# Designing a nanobody against a Bacillales lipoprotein

The target is a lipoprotein from Bacillales, possibly a single domain of it: MFTGCSVDEVIRVGTPFGDNGTEGVKFHNEMKDSESIEALRKVIDKVKEIEKPEDLDKEPKIFFSLDIPKEGIAEIRLYVWYQDDGSSILYNDGSDSYFTLTKKQTKELKSILE

The starting nanobody, numbered sequentially along its chain, is: QVQLAESGGGLVQPGGSLRLSCSASGGDDPPLAMGWYRQAPGKQRELVASIKNGGGVITNYADSVKGRFTISRDNVEKRVYLEMNNLKPEDTAVYYCNAEIKVYNYWGQGTQVTVSS

Structure prediction before any mutation:
């Protein structure tokens, strides 16, 4: 049980820019409702780890995070590429790890983030 | 339920050394990476050093600590260490252990490092 304080979480969504998205992220959406946060966790729990893709586009399409602003931390920070087959590649730059979602799961992700 | 425990912080004079330790416990999946971040008053939390598996030991360091800090790990005990040498006043911060397990980042409570005359 938490110490009796709820953790105020926020989903932040943005577009990476500059040199493979390394110069920054331009944020354009935030969601704080528990329904969106719970849906995000359910989709993201389905990722499967993969090896670094060989032919990934230079620029990720989107970045999102699940933040705890009072703590100054992020529970989730992922860069996303959408693939031609409808699937997605997700990248955590902290661990240099890559993950994938199926076409169905990617549609679920988009519906939460857009 | 993943828990991270840090130790080894303290007060030292400039030029001194400290060794931080962090252990990860709980959860079913092994960490993909472990590392150290630090946060000085009024600043954002920044990466200090990280270590991950990738066909060997892959490390990454903030430019400000290269050559002075060394990260290492003990995969059997899910433990990570940060050896900090030639400490400077600007290294003063709370140091947080971090572990990435799947897509989630887990954080310790932090250990204070103070470098002062």
């Amino acid at each position: 049980m938490f110490t009796g304080c709820s953790v105020d979480e926020v989903i932040r969504v943005g577009t990476p820019f500059g040199d493979n998205g390394t110069e920054g992220v331009k944020f354009h959406n935030e969601m704080k409702d528990s329904e969106s946060i719970e849906a995000l966790r359910k989709v993201i729990d389905k990722v499967k780890e993969i090896e670094k893709p060989e032919d990934l586009d230079k620029e990720p399409k989107i970045f999102f995070s699940l933040d705890i602003p009072k703590e100054g931390i992020a529970e989730i920070r992922l860069y996303v590429w959408y693939q031609d087959d409808g699937s997605s590649i997700l990248y955590n730059d902290g661990s240099d790890s890559y993950f994938t979602l199926t076409k169905k799961q990617t549609k679920e992700l988009k519906s939460i983030l857009e | 339920q993943v828990q991270l425990a840090e130790s080894g912080g303290g007060l030292v004079q400039p030029g001194g050394s400290l060794r931080l330790s962090c252990s990860a416990s709980g959860g079913d999946d092994p960490p993909l990476a472990m590392g150290w971040y630090r946060q000085a008053p009024g600043k954002q939390r920044e990466l200090v050093a990280s270590i991950k598996n990738g066909g060997g030991v892959i490390t990454n360091y903030a430019d400000s600590v290269k050559g002075r800090f060394t990260i290492s790990r003990d995969n059997v005990e899910k433990r990570v260490y940060l050896e900090m040498n030639n400490l400077k006043p600007e290294d003063t911060a709370v140091y947080y252990c971090n572990a990435e397990i799947k897509v989630y980042n887990y954080w310790g409570q932090g250990t204070q490092v103070t470098v002062s005359s």

Every structure and every effect on binding described here is computed rather than measured.

## Round 1: L32K and Y104L

With L32K in CDR1 and Y104L in CDR3, predicted affinity is far lower. L32 had rested against the target's E49 and F99, while Y104 hydrogen-bonded to target D45 and touched I76. Leucine cannot make that hydrogen bond, but the variant has no reliable pose, so neither mutation can be singled out.

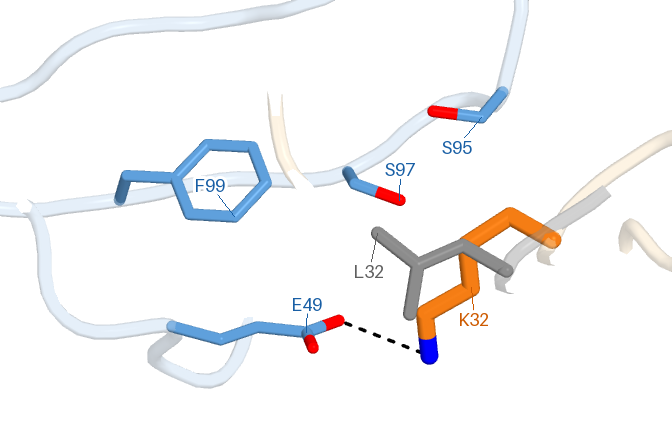
L32K near target E49, S95, S97 and F99, with the old side chain gray, the new one orange and target residues blue. In every panel, a dashed line is a polar contact in that particular model; the description keeps to bonds found in a majority of the models.

## Round 2: L32V, A33G, S50T and V103T

The combination of L32V, A33G, S50T and V103T is strongly disfavored by the calculation, and no dependable complex emerges. In the working design, A33 touches target S95, S50 has no lasting contact, and V103 sits among the target's I44, V47, L78 and F99. Threonine would bring a hydroxyl into that hydrophobic patch, one possible cost among four changes.

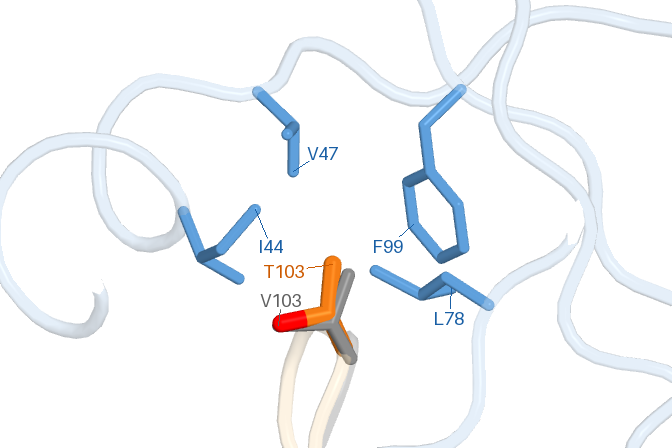
V103T with target I44, V47, L78 and F99.

## Round 3: K52Y, G54R, K102M and Y104R

Together, K52Y, G54R, K102M and Y104R come out far ahead in the prediction and become the working design.

In CDR2, Y52 gives up lysine's salt bridge to target D96 and lies against S95 and D96. R54 reaches the target where glycine did not, hydrogen-bonding to S97 and the backbone of S95 and D96.

In CDR3, M102 settles against target F99, which lysine only grazed. R104 forms salt bridges with target D45 and E75, despite the nearby positive charge of target R41. The nanobody's framework R45 also pairs with target E71. Arginines plausibly suit this acidic surface, though the credit belongs to the set.

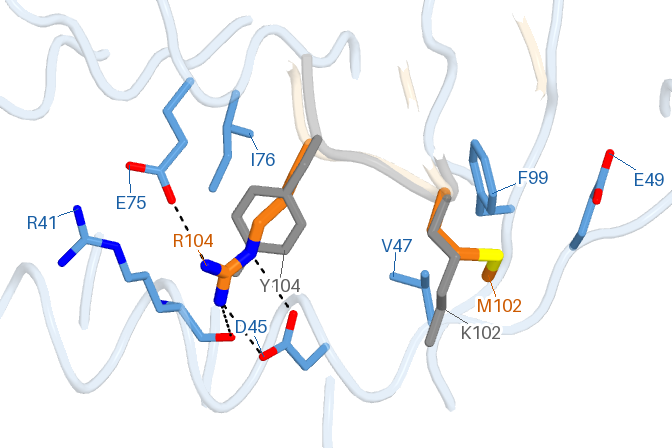
Y104R and K102M with target R41, D45, E75 and F99.

## Round 4: L32Y and Y52S

Computed binding drops sharply with L32Y and Y52S. Y32 hydrogen-bonds to target E49 and adds contacts with S95 and S97, but the short S52 no longer holds S95 or D96. Binder A33 also loses target S95, and R54 its hydrogen bond to S97. New contacts at one position can come with losses nearby.

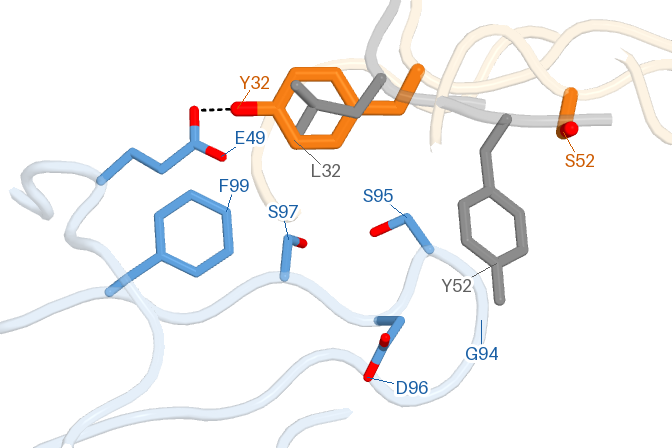
L32Y and Y52S with target E49, S95, D96, S97 and F99.

## Round 5: E100N

E100N, in CDR3, lowers predicted affinity. Glutamate had hydrogen-bonded to target N92 and S95; of those bonds, the shorter asparagine keeps only one to the S95 backbone. Binder Y52 and R54 also lose contacts with S95, and the framework salt bridge to target E71 goes. In this setting, the change seems to loosen its surroundings.

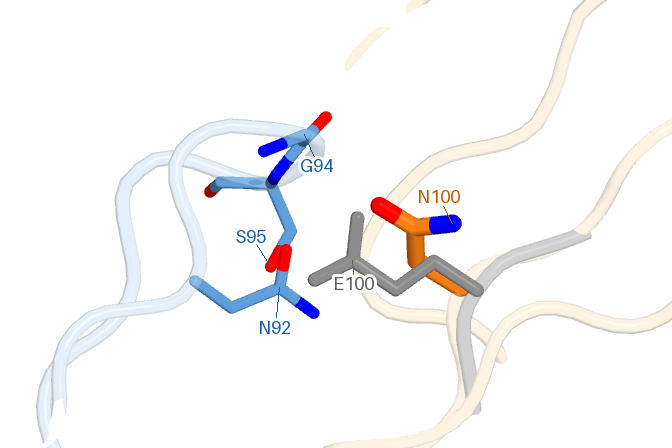
E100N with target N92, G94 and S95.

## Round 6: L32F and V103T

Pairing L32F with V103T puts the variant far behind in the prediction, with no trustworthy pose. Both residues had touched target F99, so a bulkier ring and a more polar side chain may disturb the same patch. This round cannot separate their effects.

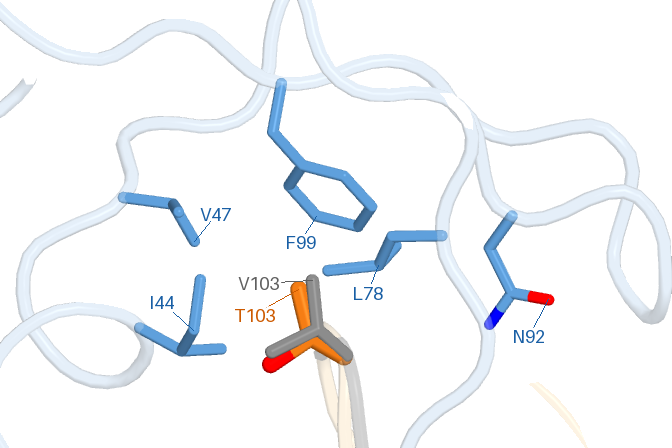
V103T with target I44, V47, L78, N92 and F99.

## Round 7: R54G and R104Q

R54G with R104Q sends computed binding steeply down. The hydrogen bonds to target S95–S97 and the salt bridges to D45 and E75 disappear. The nanobody adopts a different pose, with G54 just brushing target A74 and Q104 making no lasting contact. At least one arginine probably helps fix the orientation.

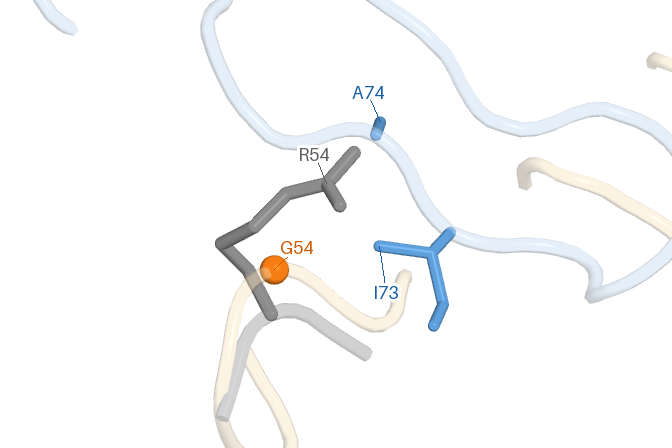
R54G near target I73 and A74, with the old binder laid onto the new pose.

## Round 8: N105Q

The calculation heavily disfavors N105Q in CDR3. The main-chain hydrogen bond with target E75 survives, but packing against E75 is lost, as is binder R54's bond to the S95 backbone. These small differences do not readily explain so large a drop.

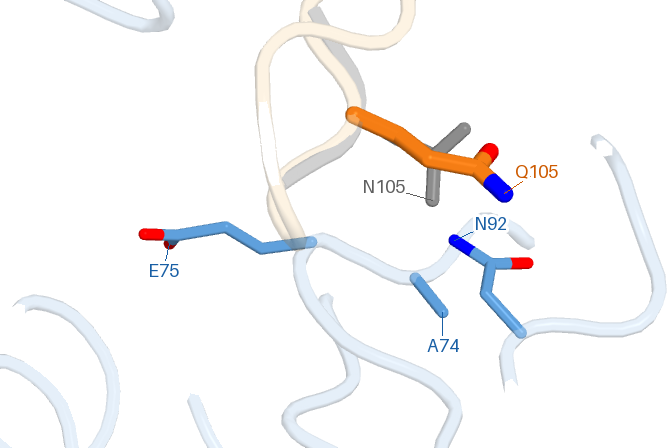
N105Q with target A74, E75 and N92.

## Round 9: A33K

A33K comes out behind in the prediction. Lysine keeps alanine's contact with target S95 and adds a hydrogen bond to the G94 backbone. However, binder Y52 loses its packing on target D96 and R54 its bond to S97, suggesting that the long side chain crowds CDR2.

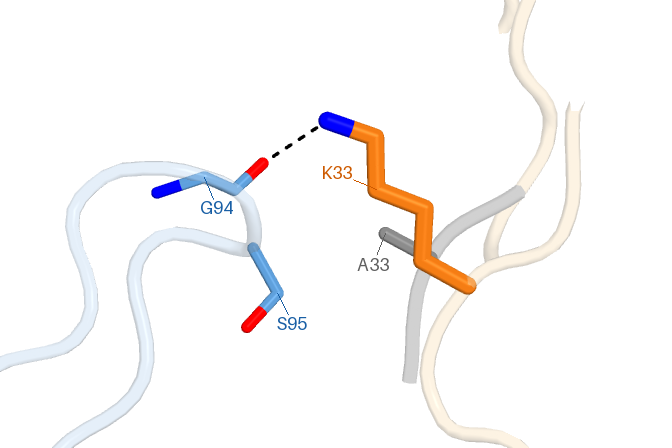
A33K with target G94 and S95.

## Round 10: L32F

On its own, L32F gives much lower predicted affinity. The ring touches target S95 and S97 as well as E49 and F99, while binder Y52 and R54 each lose a contact with the S95–D96 stretch. As with tyrosine, the bulk may displace CDR2. A pose does survive here, which hints that V103T contributed to its loss in round 6.

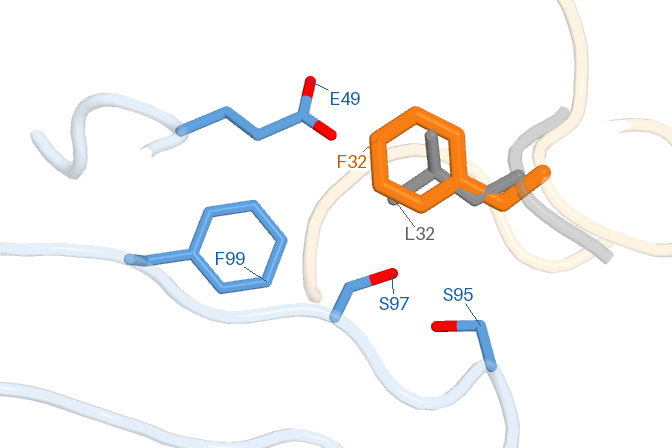
L32F with target E49, S95, S97 and F99.

## Round 11: L32P

Computed binding falls a long way with L32P, and the nanobody can no longer be placed with confidence. Beyond removing leucine's reach toward target E49 and F99, proline would follow two existing prolines and might lock CDR1 into an unsuitable shape.

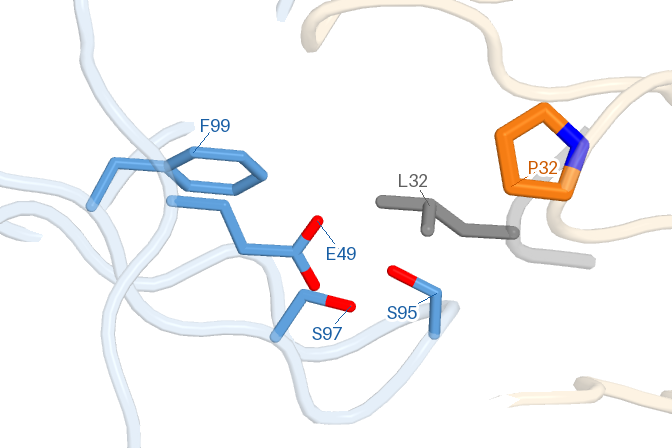
L32P with target E49, S95, S97 and F99.

## Round 12: R54H and V103T

R54H plus V103T is strongly disfavored by the calculation and yields no reliable pose. Histidine lacks the reach and steady charge that arginine brings to target S95–S97. Every variant containing V103T has also lost its pose, although always alongside other mutations.

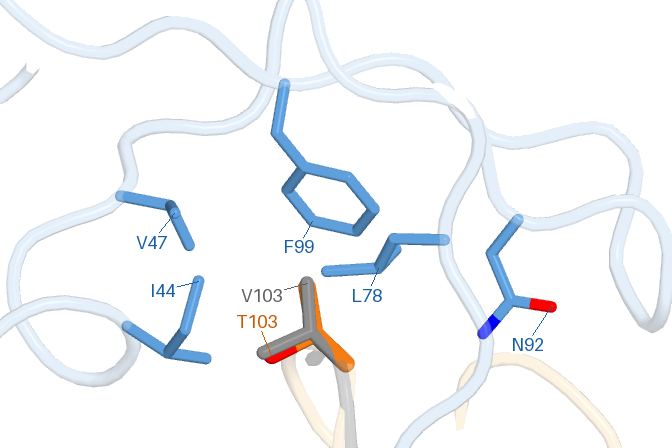
V103T with target I44, V47, L78 and F99, the variant laid onto the earlier design's pose.

## Round 13: N105I

Predicted affinity is higher with N105I, which joins the working design. Isoleucine keeps the main-chain hydrogen bond to target E75 and extends its packing to A74 and R77. Binder R104 now touches target I76, and framework W107 bonds to the A74 backbone.

Two polar contacts go: binder E100 to target S95, and binder R104 to target E75. A β-branched residue favors an extended backbone, which may help CDR3 lie along this target strand.

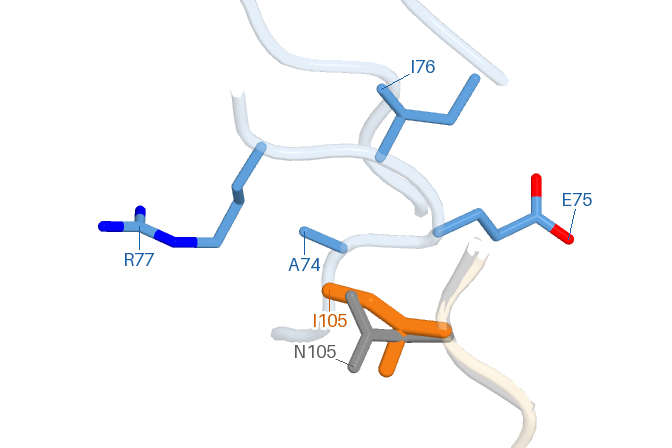
N105I with target A74, E75, I76 and R77.

## Round 14: Y52K, R54G, M102R and I105N

Combining Y52K, R54G, M102R and I105N leaves the variant far behind in the prediction. K52 hydrogen-bonds to the target backbone at S95 and D96, and R102 does so at D45 and V47. Lost are all of R54's contacts, methionine's packing on target F99 and isoleucine's on A74 and R77. The new bonds apparently do not make up for these losses.

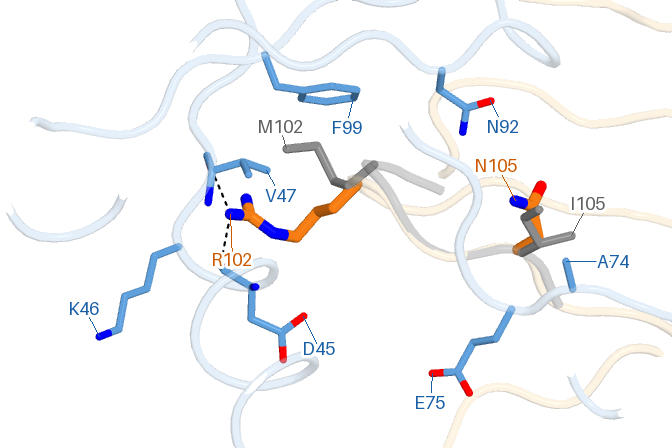
I105N and M102R with target D45, V47, A74, E75 and F99.

## Round 15: Y52I and E100N

The calculation favors Y52I with E100N, and both enter the working design. I52 touches target S95 but no longer D96. N100 keeps glutamate's hydrogen bond to target N92 and its contact with G94, and adds packing on S95, while binder R54 loses its bond to the S95 backbone.

E100N was unfavorable in round 5, when Y52 and N105 were present. Either Y52I carries the gain, or asparagine fits better in its new surroundings.

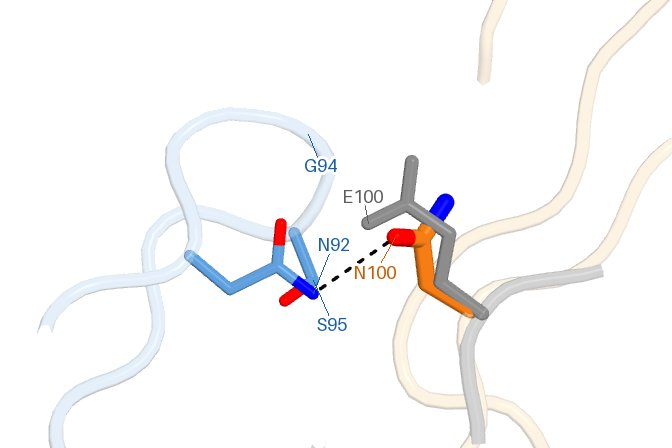
E100N with target N92, G94 and S95.

## Round 16: M102W

With M102W, computed binding goes down. Tryptophan retains the contact with target F99 and reaches E49, but binder L32 loses its own contact with E49. The large ring may simply compete with a neighbor for space.

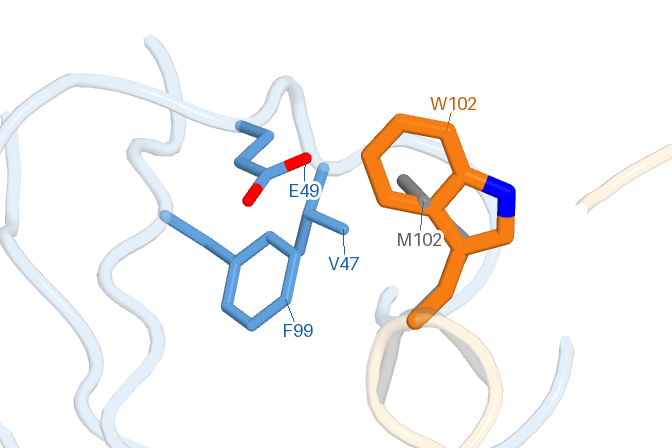
M102W with target V47, E49 and F99.

## Round 17: I105N

Reverting with I105N makes predicted affinity much lower. Asparagine bonds to the target's A74 backbone, and binder R104 regains its salt bridge to E75. Yet packing on target I76 and R77 disappears, along with binder W107's bond to A74. This supports round 13: fit along the strand seems to matter more than the extra polar contacts.

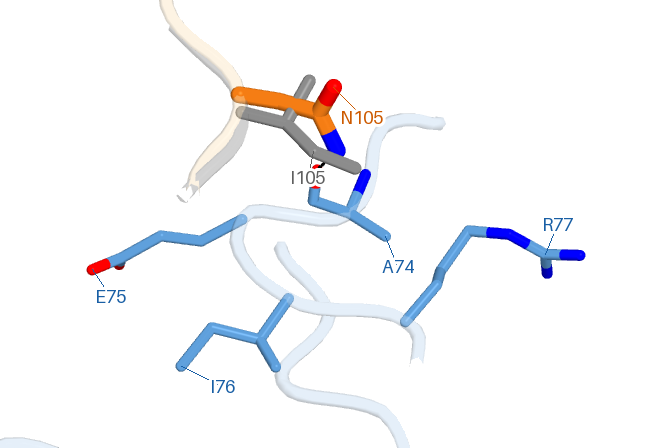
I105N with target A74, E75, I76 and R77.

## Round 18: L32D

L32D leaves computed binding about the same, and the working design keeps leucine. Aspartate gives up packing on target E49 and S95 and puts a negative charge near E49. The contacts do not explain this tolerance, but leucine's packing appears dispensable at this stage.

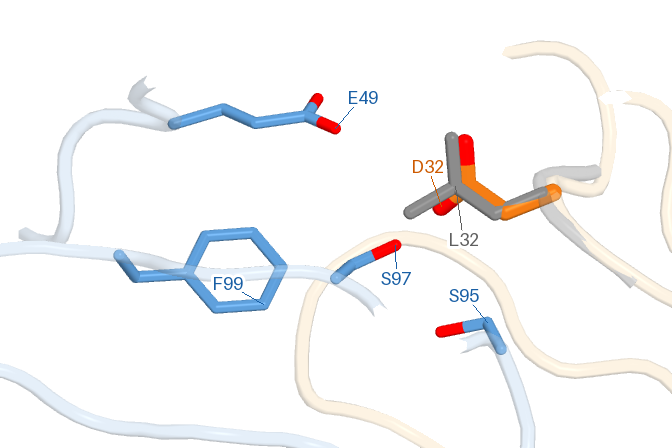
L32D with target E49, S95, S97 and F99.

## What the predictions favor

The best design comes from round 15 and carries K52I, G54R, E100N, K102M, Y104R and N105I. Its modelled interface is confident, and its predicted affinity is far higher than at the start.

Final sequence: QVQLAESGGGLVQPGGSLRLSCSASGGDDPPLAMGWYRQAPGKQRELVASIINRGGVITNYADSVKGRFTISRDNVEKRVYLEMNNLKPEDTAVYYCNANIMVRIYWGQGTQVTVSS

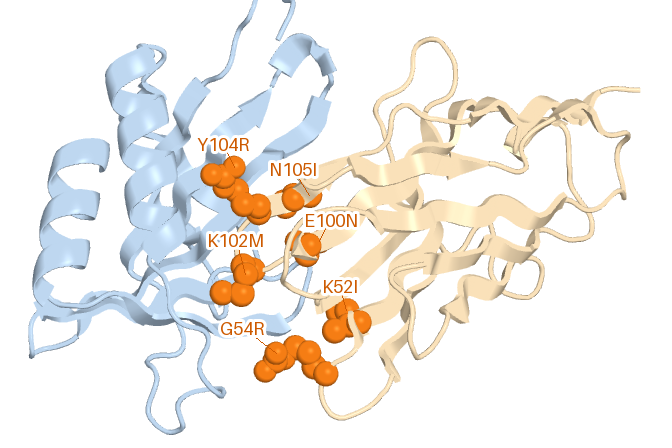
The final complex, with the target pale blue, the binder pale orange and side chains that differ from the start as orange spheres.

In CDR3, the predictions favor hydrophobic side chains of moderate size. V103 sits among target I44, V47, L78 and F99, and M102 rests on F99. I105, the best-isolated gain, lies along target E75–R77, with framework W107 next to it on I73 and A74.

They also favor two arginines facing acidic residues, though neither was changed alone. Binder R104 pairs with target D45, while binder R54 pairs with E49 and hydrogen-bonds to D96 and S97. Around target G94 and S95, a small A33 is preferred, along with I52 and N100 as a pair, the latter bonding to target N92.

The changes to avoid in the binder are aromatics or proline at 32, lysine at 33, tryptophan at 102, asparagine or glutamine at 105, removal of both arginines, and probably threonine at 103. Above all, the predictions favor side chains that add contacts without displacing their neighbors.